# Designing a helical minibinder against ribosome-binding factor A

The site on bacterial ribosome-binding factor A poses a problem of mixed chemistry. Hydrophobic side chains lie among hydroxyls and charged groups, spread over helices, strands and loops, so a binder has to cover the greasy patches while leaving polar groups with partners or access to water. The binder here has 70 residues and two helices. Its structures and all effects on binding are a prediction model's estimates, presumably sensible but never measured.

Target sequence: MSLKQERLASLIQKYISDIIQFELKNKSIGIVTVTRVRVSDDNSWAKVYISFLAGNKQEKLEILERSKGFIRSSLAKRLTIRRSPDIVFEIDNSFEEGQYISNLIKDTNKED

Starting binder: SALARRLREIIRYNELQYRDVQRYLAEMAEDEAGGEPLSPVEEKEVREGHAGLVQLEKFLAILRALLAAQ

Backbone model:
Amino acid sequence: MSLKQERLASLIQKYISDIIQFELKNKSIGIVTVTRVRVSDDNSWAKVYISFLAGNKQEKLEILERSKGFIRSSLAKRLTIRRSPDIVFEIDNSFEEGQYISNLIKDTNKED
Amino acid sequence: SALARRLREIIRYNELQYRDVQRYLAEMAEDEAGGEPLSPVEEKEVREGHAGLVQLEKFLAILRALLAAQ
Repeated sequence: MSLKQERLASLIQKYISDIIQFELKNKSIGIVTVTRVRVSDDNSWAKVYISFLAGNKQEKLEILERSKGFIRSSLAKRLTIRRSPDIVFEIDNSFEEGQYISNLIKDTNKED
Repeated sequence: SALARRLREIIRYNELQYRDVQRYLAEMAEDEAGGEPLSPVEEKEVREGHAGLVQLEKFLAILRALLAAQ
């Protein structure tokens, strides 16, 4: 991944986090974290990984999907590049992965 | 190692979530202090946020201990 793409991904992560938290008017979204962003090789799309603190994740993802046009438009206003990438949301299961790793380590150490 | 690298990533993601919960709760507290009552949805999210901080602190402590043992 190029340094230029890493910088773009970091900007997108920051701006989308702010847009979701402060510019969306749908209060049902609750607390949302953008954990990371990946930008395609040609910068045509950005995959935005989302973690929800609580509630029905599929329901909250639907709220984001309905708001995607607004989010993309607001992102475009903040970026200084000629074309803003299209946005793809994906749920990040970092809590579940952390628990899985914790359980694997405990199983490995049971005989201690 | 691959496990240690993955643990550091998961820790960082959970630290970001902790920050976002703190920012949300601070914003809601300022709104109440300014005389704007919270909606039922906001009250629910504030309760979940407070519980979430406790859970995240416990989880982060476990993850950091596991990383240190690597």

Each trial is compared with the reference, the best design so far, which is initially the starting binder. Target residues are always labelled as such, and all others belong to the binder.

## The middle of helix 1 and the neighbouring target loops

In trial 1, the variant with tyrosine in place of Asp20, modelled in complex with the target, is seemingly no different as a binder. The helix 1 aspartate hydrogen-bonds to target Thr33. Tyrosine still rests against that residue but bonds to target Ser17 instead, plausibly an even exchange.

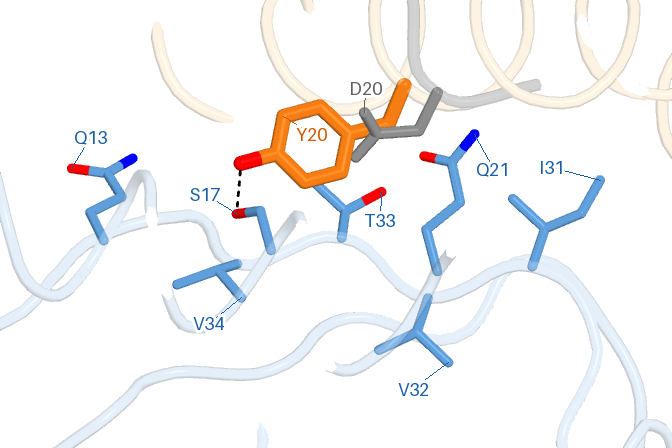
Tyrosine in place of Asp20 near target Ser17 and Thr33, with the old side chain gray, the new one orange and target residues blue. In every panel, a dashed line is a polar contact in that particular model; the text counts only contacts that most of the models share.

In trial 2, methionine in place of Ile10 with asparagine in place of Gln17 produces looser predicted binding than the reference. Ile10 ordinarily meets target Glu97 and Gly98, while Gln17 lies against target Thr33, Leu53 and Phe95 and hydrogen-bonds to target Ser51. Asparagine may be too short for that space, but the variant cannot be placed reliably and neither mutation is tested alone.

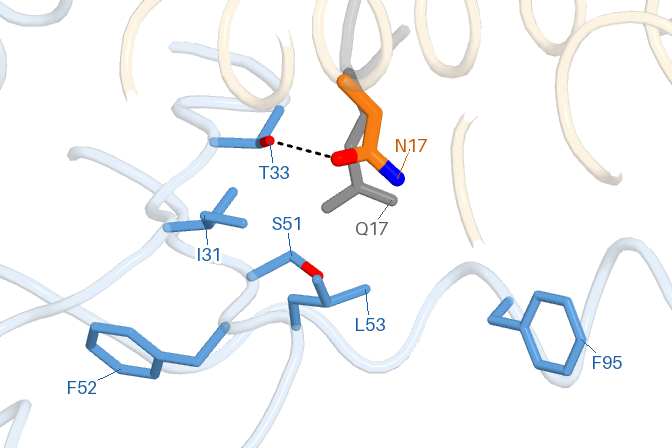
Asparagine in place of Gln17, with target Thr33, Ser51, Leu53 and Phe95.

Introduced in trial 3, arginine in place of Val21 and lysine in place of Glu45 give a severely compromised predicted affinity. Val21 touches target Ile31 and Leu53, and Glu45, on helix 2, forms a salt bridge with target Lys60. No dependable pose emerges, though a charge against hydrophobic residues and a lysine facing another lysine could each be costly.

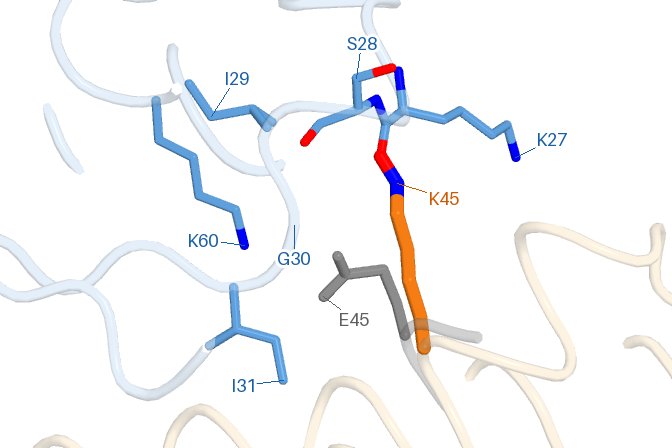
Lysine in place of Glu45, with target Gly30, Ile31 and Lys60.

## Helix 1 against the target's helices

The trial 4 variant, with serine in place of Ile10, seems in the model to bind about as well as the reference. Serine gives up the contacts with target Glu97 and Gly98. The binder shifts and Phe59 reaches target Ile101, which may offset the loss.

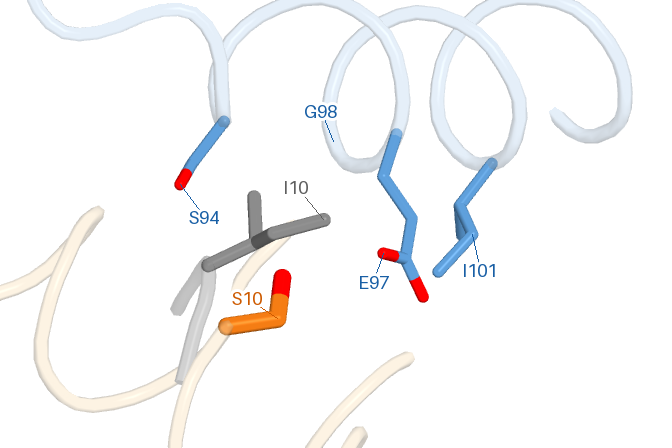
Serine in place of Ile10, with target Ser94, Glu97, Gly98 and Ile101.

In trial 5, glutamine in place of Ile10 with methionine in place of Asp20 produces computed binding equivalent to the reference. Glutamine stays against target Gly98 and hydrogen-bonds to the backbone of target Ser94. Methionine touches target Thr33 without aspartate's hydrogen bond, so polar gains and losses may balance.

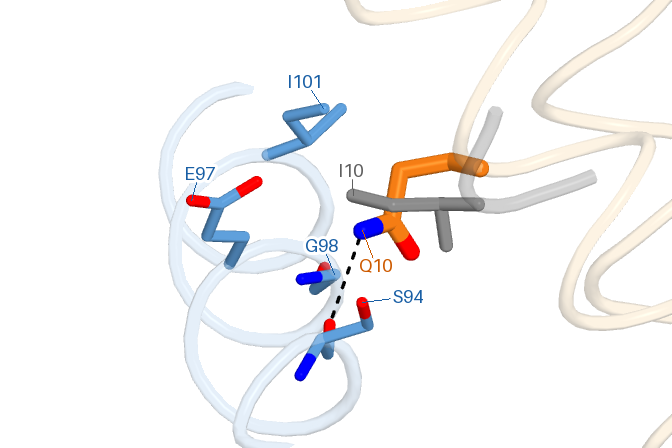
Glutamine in place of Ile10, with target Ser94 and Gly98.

Introduced in trial 6, phenylalanine in place of Arg23 leaves predicted affinity conserved. Arginine forms a salt bridge with target Asp18, hydrogen-bonds to target Gln21 and touches target Phe22, whereas the ring merely leans on target Gln21. Those polar links may be worth little because water competes for them.

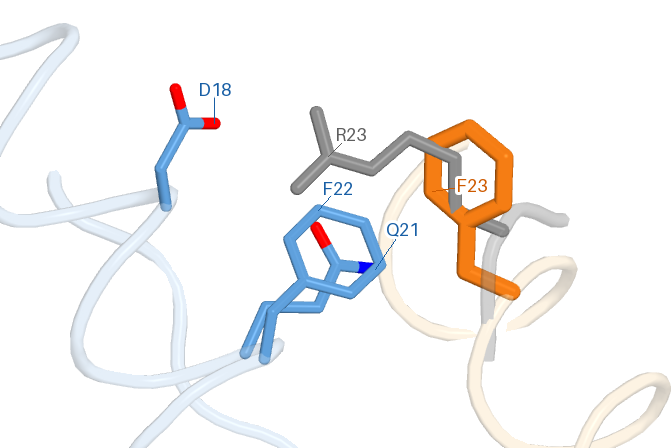
Phenylalanine in place of Arg23, with target Asp18, Gln21 and Phe22.

The trial 7 variant, with tryptophan in place of Asn14, is seemingly neither stronger nor weaker when modelled with the target. The indole keeps the contact with target Phe95 and extends to target Gly98. Phe59 loses its own contact with that glycine, so one ring may simply replace another.

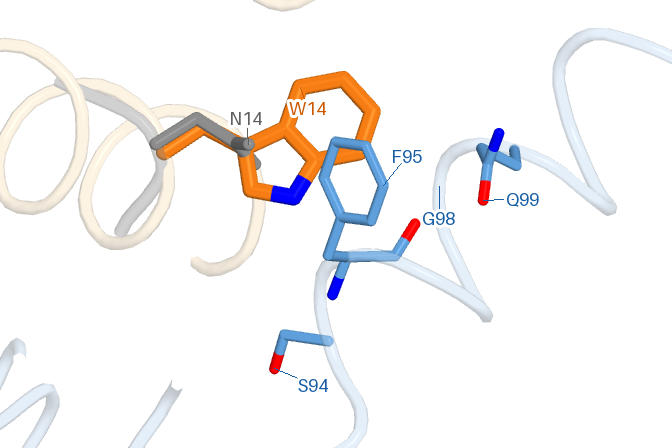
Tryptophan in place of Asn14, with target Phe95 and Gly98.

## Helix 2 at the target's loops, and the helix 1 face

In trial 8, threonine in place of Glu45 produces far tighter predicted binding than the reference. Glutamate touches target Gly30 and pairs with target Lys60. Threonine forgoes the salt bridge and fits against both target Gly30 and Ile31, suggesting that a compact side chain with a methyl group suits this loop better than a long, charged one. The mutation is carried forward in the new reference.

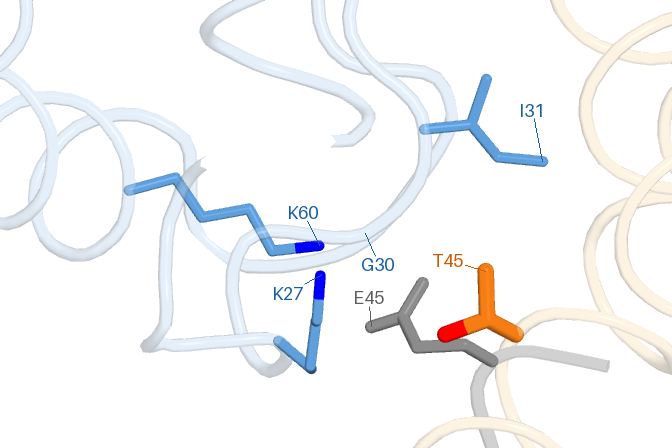
Threonine in place of Glu45, with target Gly30, Ile31 and Lys60.

Introduced in trial 9, tryptophan in place of Arg6 and tyrosine in place of Gly49 greatly compromise the expected affinity. Arg6 forms a salt bridge with target Glu97, and Gly49 on helix 2 just grazes target Ile31 and Leu53. There may be no room for a ring at position 49, but without a trustworthy pose the cause stays open.

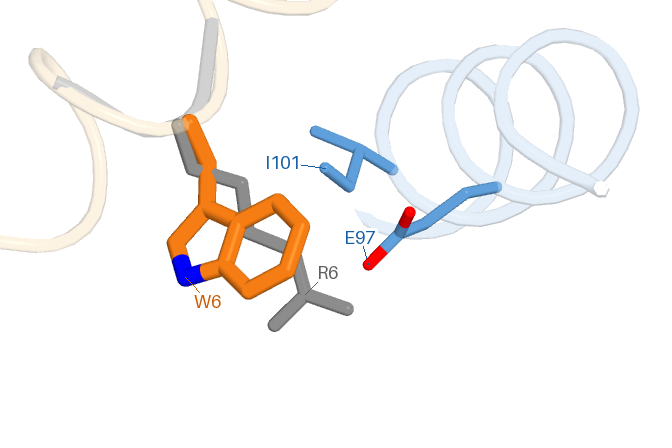
Tryptophan in place of Arg6, laid onto the earlier design's pose, with target Glu97 and Ile101.

The trial 10 variant, with phenylalanine in place of Gln17 and aspartate in place of Val41, is seemingly a much weaker binder in the model. The ring loses the hydrogen bond to target Ser51 but adds contact with target Phe52. Aspartate, on helix 2, retains valine's contact with target Lys27 and adds target Ser28. These contacts do not explain so large a drop.

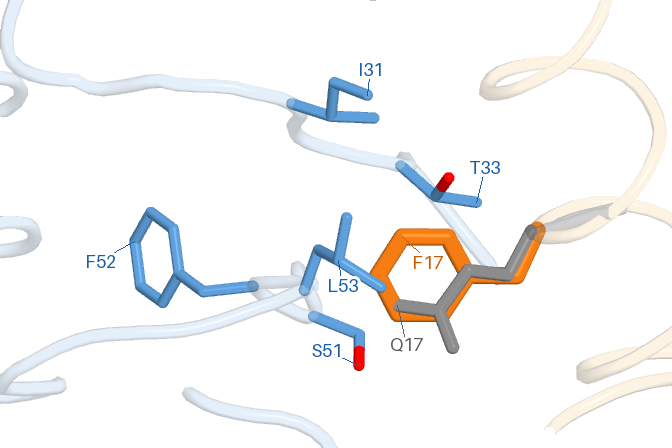
Phenylalanine in place of Gln17, with target Thr33, Ser51, Phe52 and Leu53.

In trial 11, leucine in place of Glu27 with methionine in place of Gly52 produces far looser computed binding than the reference. Leucine keeps target Phe22 and adds target Gln21, while methionine presses on target Leu53, which glycine hardly reaches. Helix 1 loses packing against target Glu97 and Thr33, so the added bulk on helix 2 may be wedging the partners apart, though it is not tested alone.

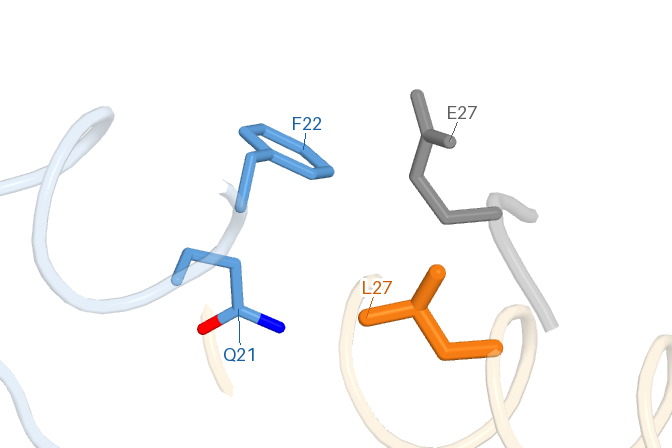
Leucine in place of Glu27, with target Gln21 and Phe22.

## The target's C-terminal helix and adjoining strands

Introduced in trial 12, histidine in place of Arg6 and threonine in place of Leu16 give a reduced predicted affinity. The salt bridge with target Glu97 becomes a hydrogen bond. Threonine settles on target Thr33, which leucine only brushes, and Gln17 loses target Leu53. Either mutation could be responsible.

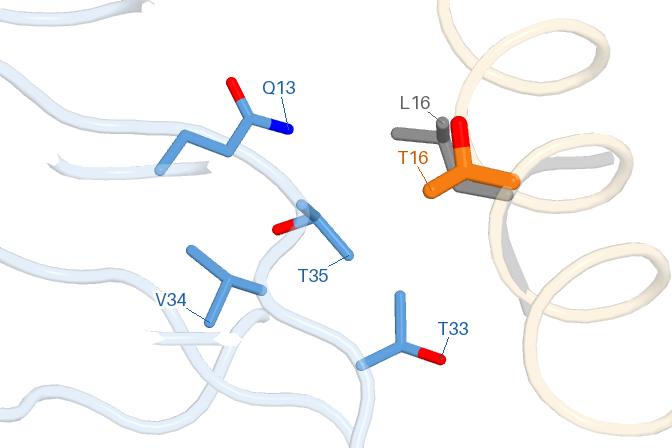
Threonine in place of Leu16, with target Gln13, Thr33, Val34 and Thr35.

The trial 13 variant, with phenylalanine in place of Leu3 and asparagine in place of Phe59, is modelled as much the same binder as the reference. Position 3 lets go of target Ile101. On helix 2, asparagine loses target Phe95 and Gly98, keeps target Gln99 and gains a backbone hydrogen bond with target Ser102. Gln17 and Leu56 now meet target Phe95, perhaps compensating.

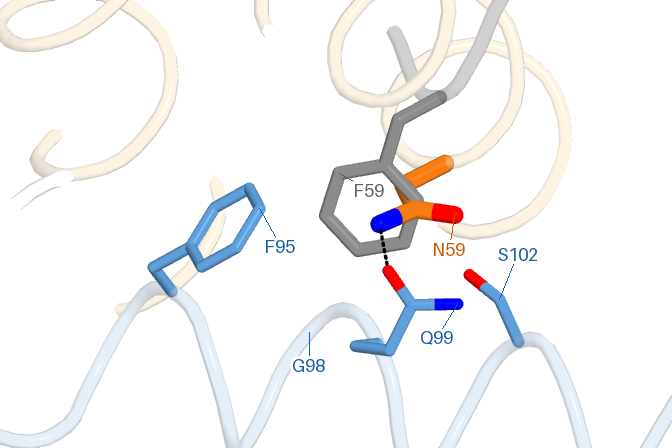
Asparagine in place of Phe59, with target Phe95, Gly98, Gln99 and Ser102.

In trial 14, tyrosines in place of both Arg6 and Ile10 produce predicted binding on a par with the reference. The salt bridge with target Glu97 disappears, but both rings meet target Phe95, and Tyr6 also reaches target Tyr100 and Ile101. Aromatic packing may stand in for the charge pair.

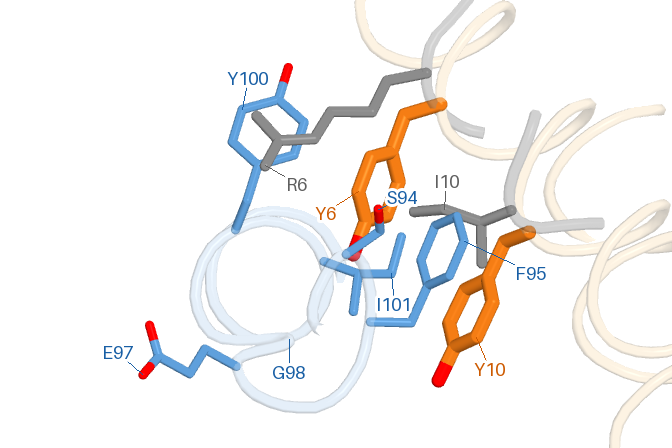
Tyrosines in place of Arg6 and Ile10, with target Phe95, Glu97, Tyr100 and Ile101.

Introduced in trial 15, arginine in place of Tyr13 and threonine in place of Val21 give an improved predicted affinity. Arginine keeps tyrosine's contacts with target Thr35, Arg36 and Ser94 and adds a salt bridge with target Asp92, despite the like charge of target Arg36 nearby. Threonine holds target Ile31 but loses target Leu53. Arg12 gains a hydrogen bond to the backbone of target Thr35, and Asn14 one to target Ser94. This polar network may explain the gain, although neither mutation can be credited alone. Both pass into the new reference.

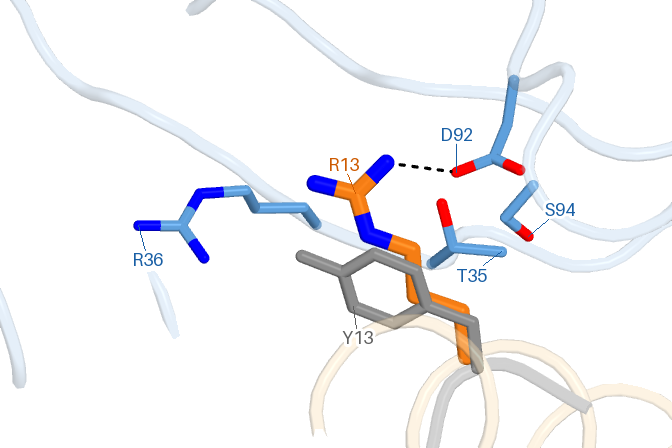
Arginine in place of Tyr13, with target Thr35, Arg36, Asp92 and Ser94.

## Around target Phe95 and Leu53

The trial 16 variant, with aspartate in place of Phe59, is seemingly a weaker binder in the modelled complex. Aspartate keeps target Gly98 and Gln99 and hydrogen-bonds to target Ser102, but loses target Phe95, and Ile10 and Arg13 shed contacts too. Since asparagine is tolerated here in trial 13, albeit in a different background, the charge may matter more than the missing ring.

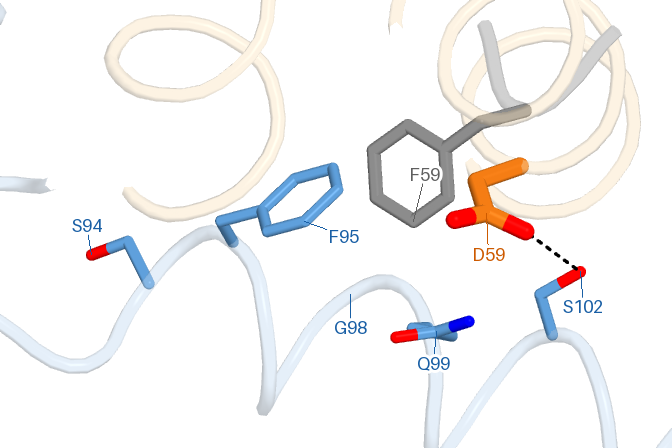
Aspartate in place of Phe59, with target Phe95, Gly98, Gln99 and Ser102.

In trial 17, methionine in place of Gln17 with lysine in place of Asp31 produces computed binding equivalent to the reference. Methionine lacks the hydrogen bond to target Ser51 but lies along target Thr33, Ser51, Phe52 and Leu53, so a flexible chain of similar length appears sufficient. Neither residue at position 31 makes lasting contact with the target.

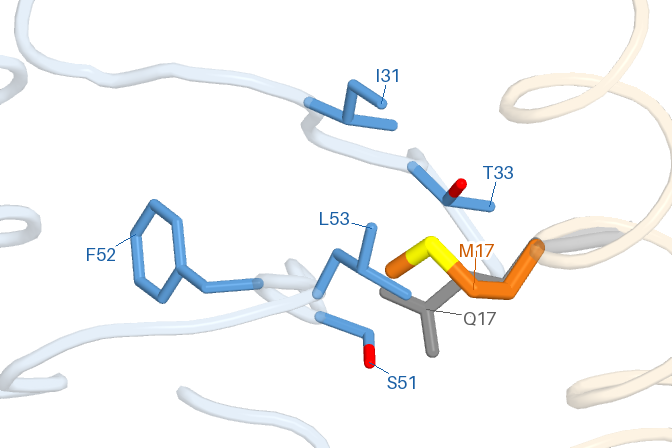
Methionine in place of Gln17, with target Thr33, Ser51, Phe52 and Leu53.

Introduced in trial 18, isoleucine in place of Leu56 compromises the predicted affinity. The helix 2 leucine sits against target Phe95, while its isomer only skims target Leu53. Asn14 also loses its hold on target Ser94 and Phe95. Branching closer to the backbone probably gives the wrong shape for reaching the ring.

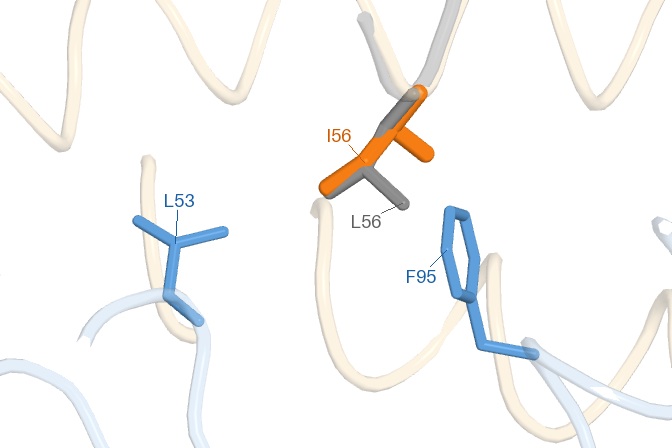
Isoleucine in place of Leu56, with target Leu53 and Phe95.

The trial 19 variant, with methionine in place of Gln17 and aspartate in place of Phe59, seems to bind more weakly when modelled with the target. Methionine again trades a hydrogen bond for packing, and aspartate again loses target Phe95 while bonding to target Ser102. Trials 16 and 17 point to the aspartate as the likely cause.

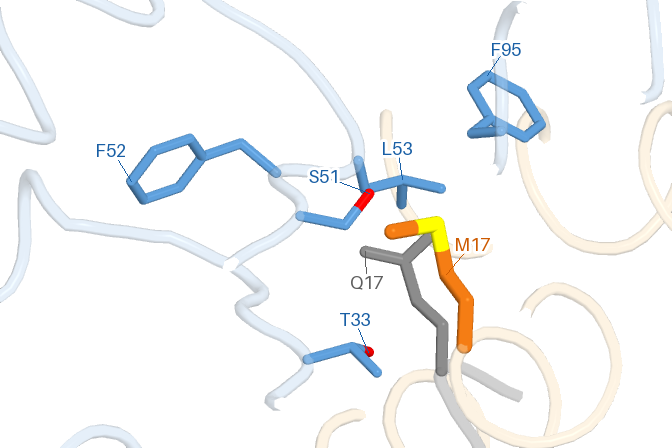
Methionine in place of Gln17, with target Thr33, Ser51, Leu53 and Phe95.

## The whole interface

The best design overall is that of trial 15, with arginine in place of Tyr13 and threonines in place of Val21 and Glu45. It is predicted to bind far better than the starting binder, and its interface is modelled with confidence.

Final binder: SALARRLREIIRRNELQYRDTQRYLAEMAEDEAGGEPLSPVEEKTVREGHAGLVQLEKFLAILRALLAAQ

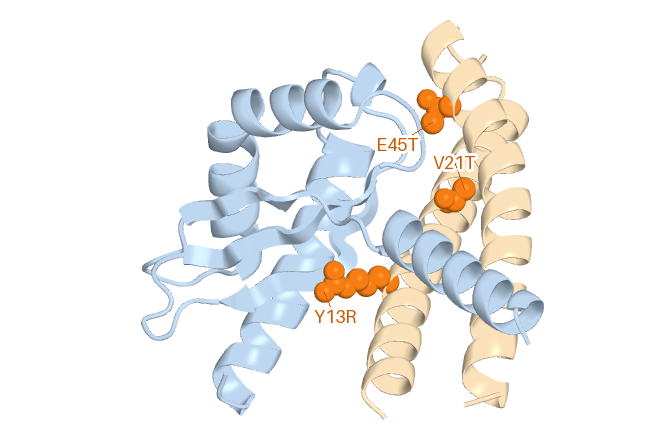
The final complex, with the target pale blue, the binder pale orange and side chains that differ from the start as orange spheres.

The predictions most clearly favor a compact, uncharged threonine at position 45, against target Gly30 and Ile31. They also favor arginine at 13, near target Asp92, together with threonine at 21. Target Phe95 is well served by leucine at 56 and phenylalanine at 59. Position 17 accepts a flexible glutamine or methionine, and position 6 works with arginine facing target Glu97, or with tyrosine alongside Tyr10. Positions 10, 14, 20 and 23 tolerate quite different side chains without gain.

The predictions disfavor aspartate at 59 and isoleucine at 56. On the less certain evidence of paired mutations, they also argue for keeping glycine at 49 and 52, close to target Leu53, and for avoiding positive charge at 21 and 45 or a shortened or aromatic side chain at 17.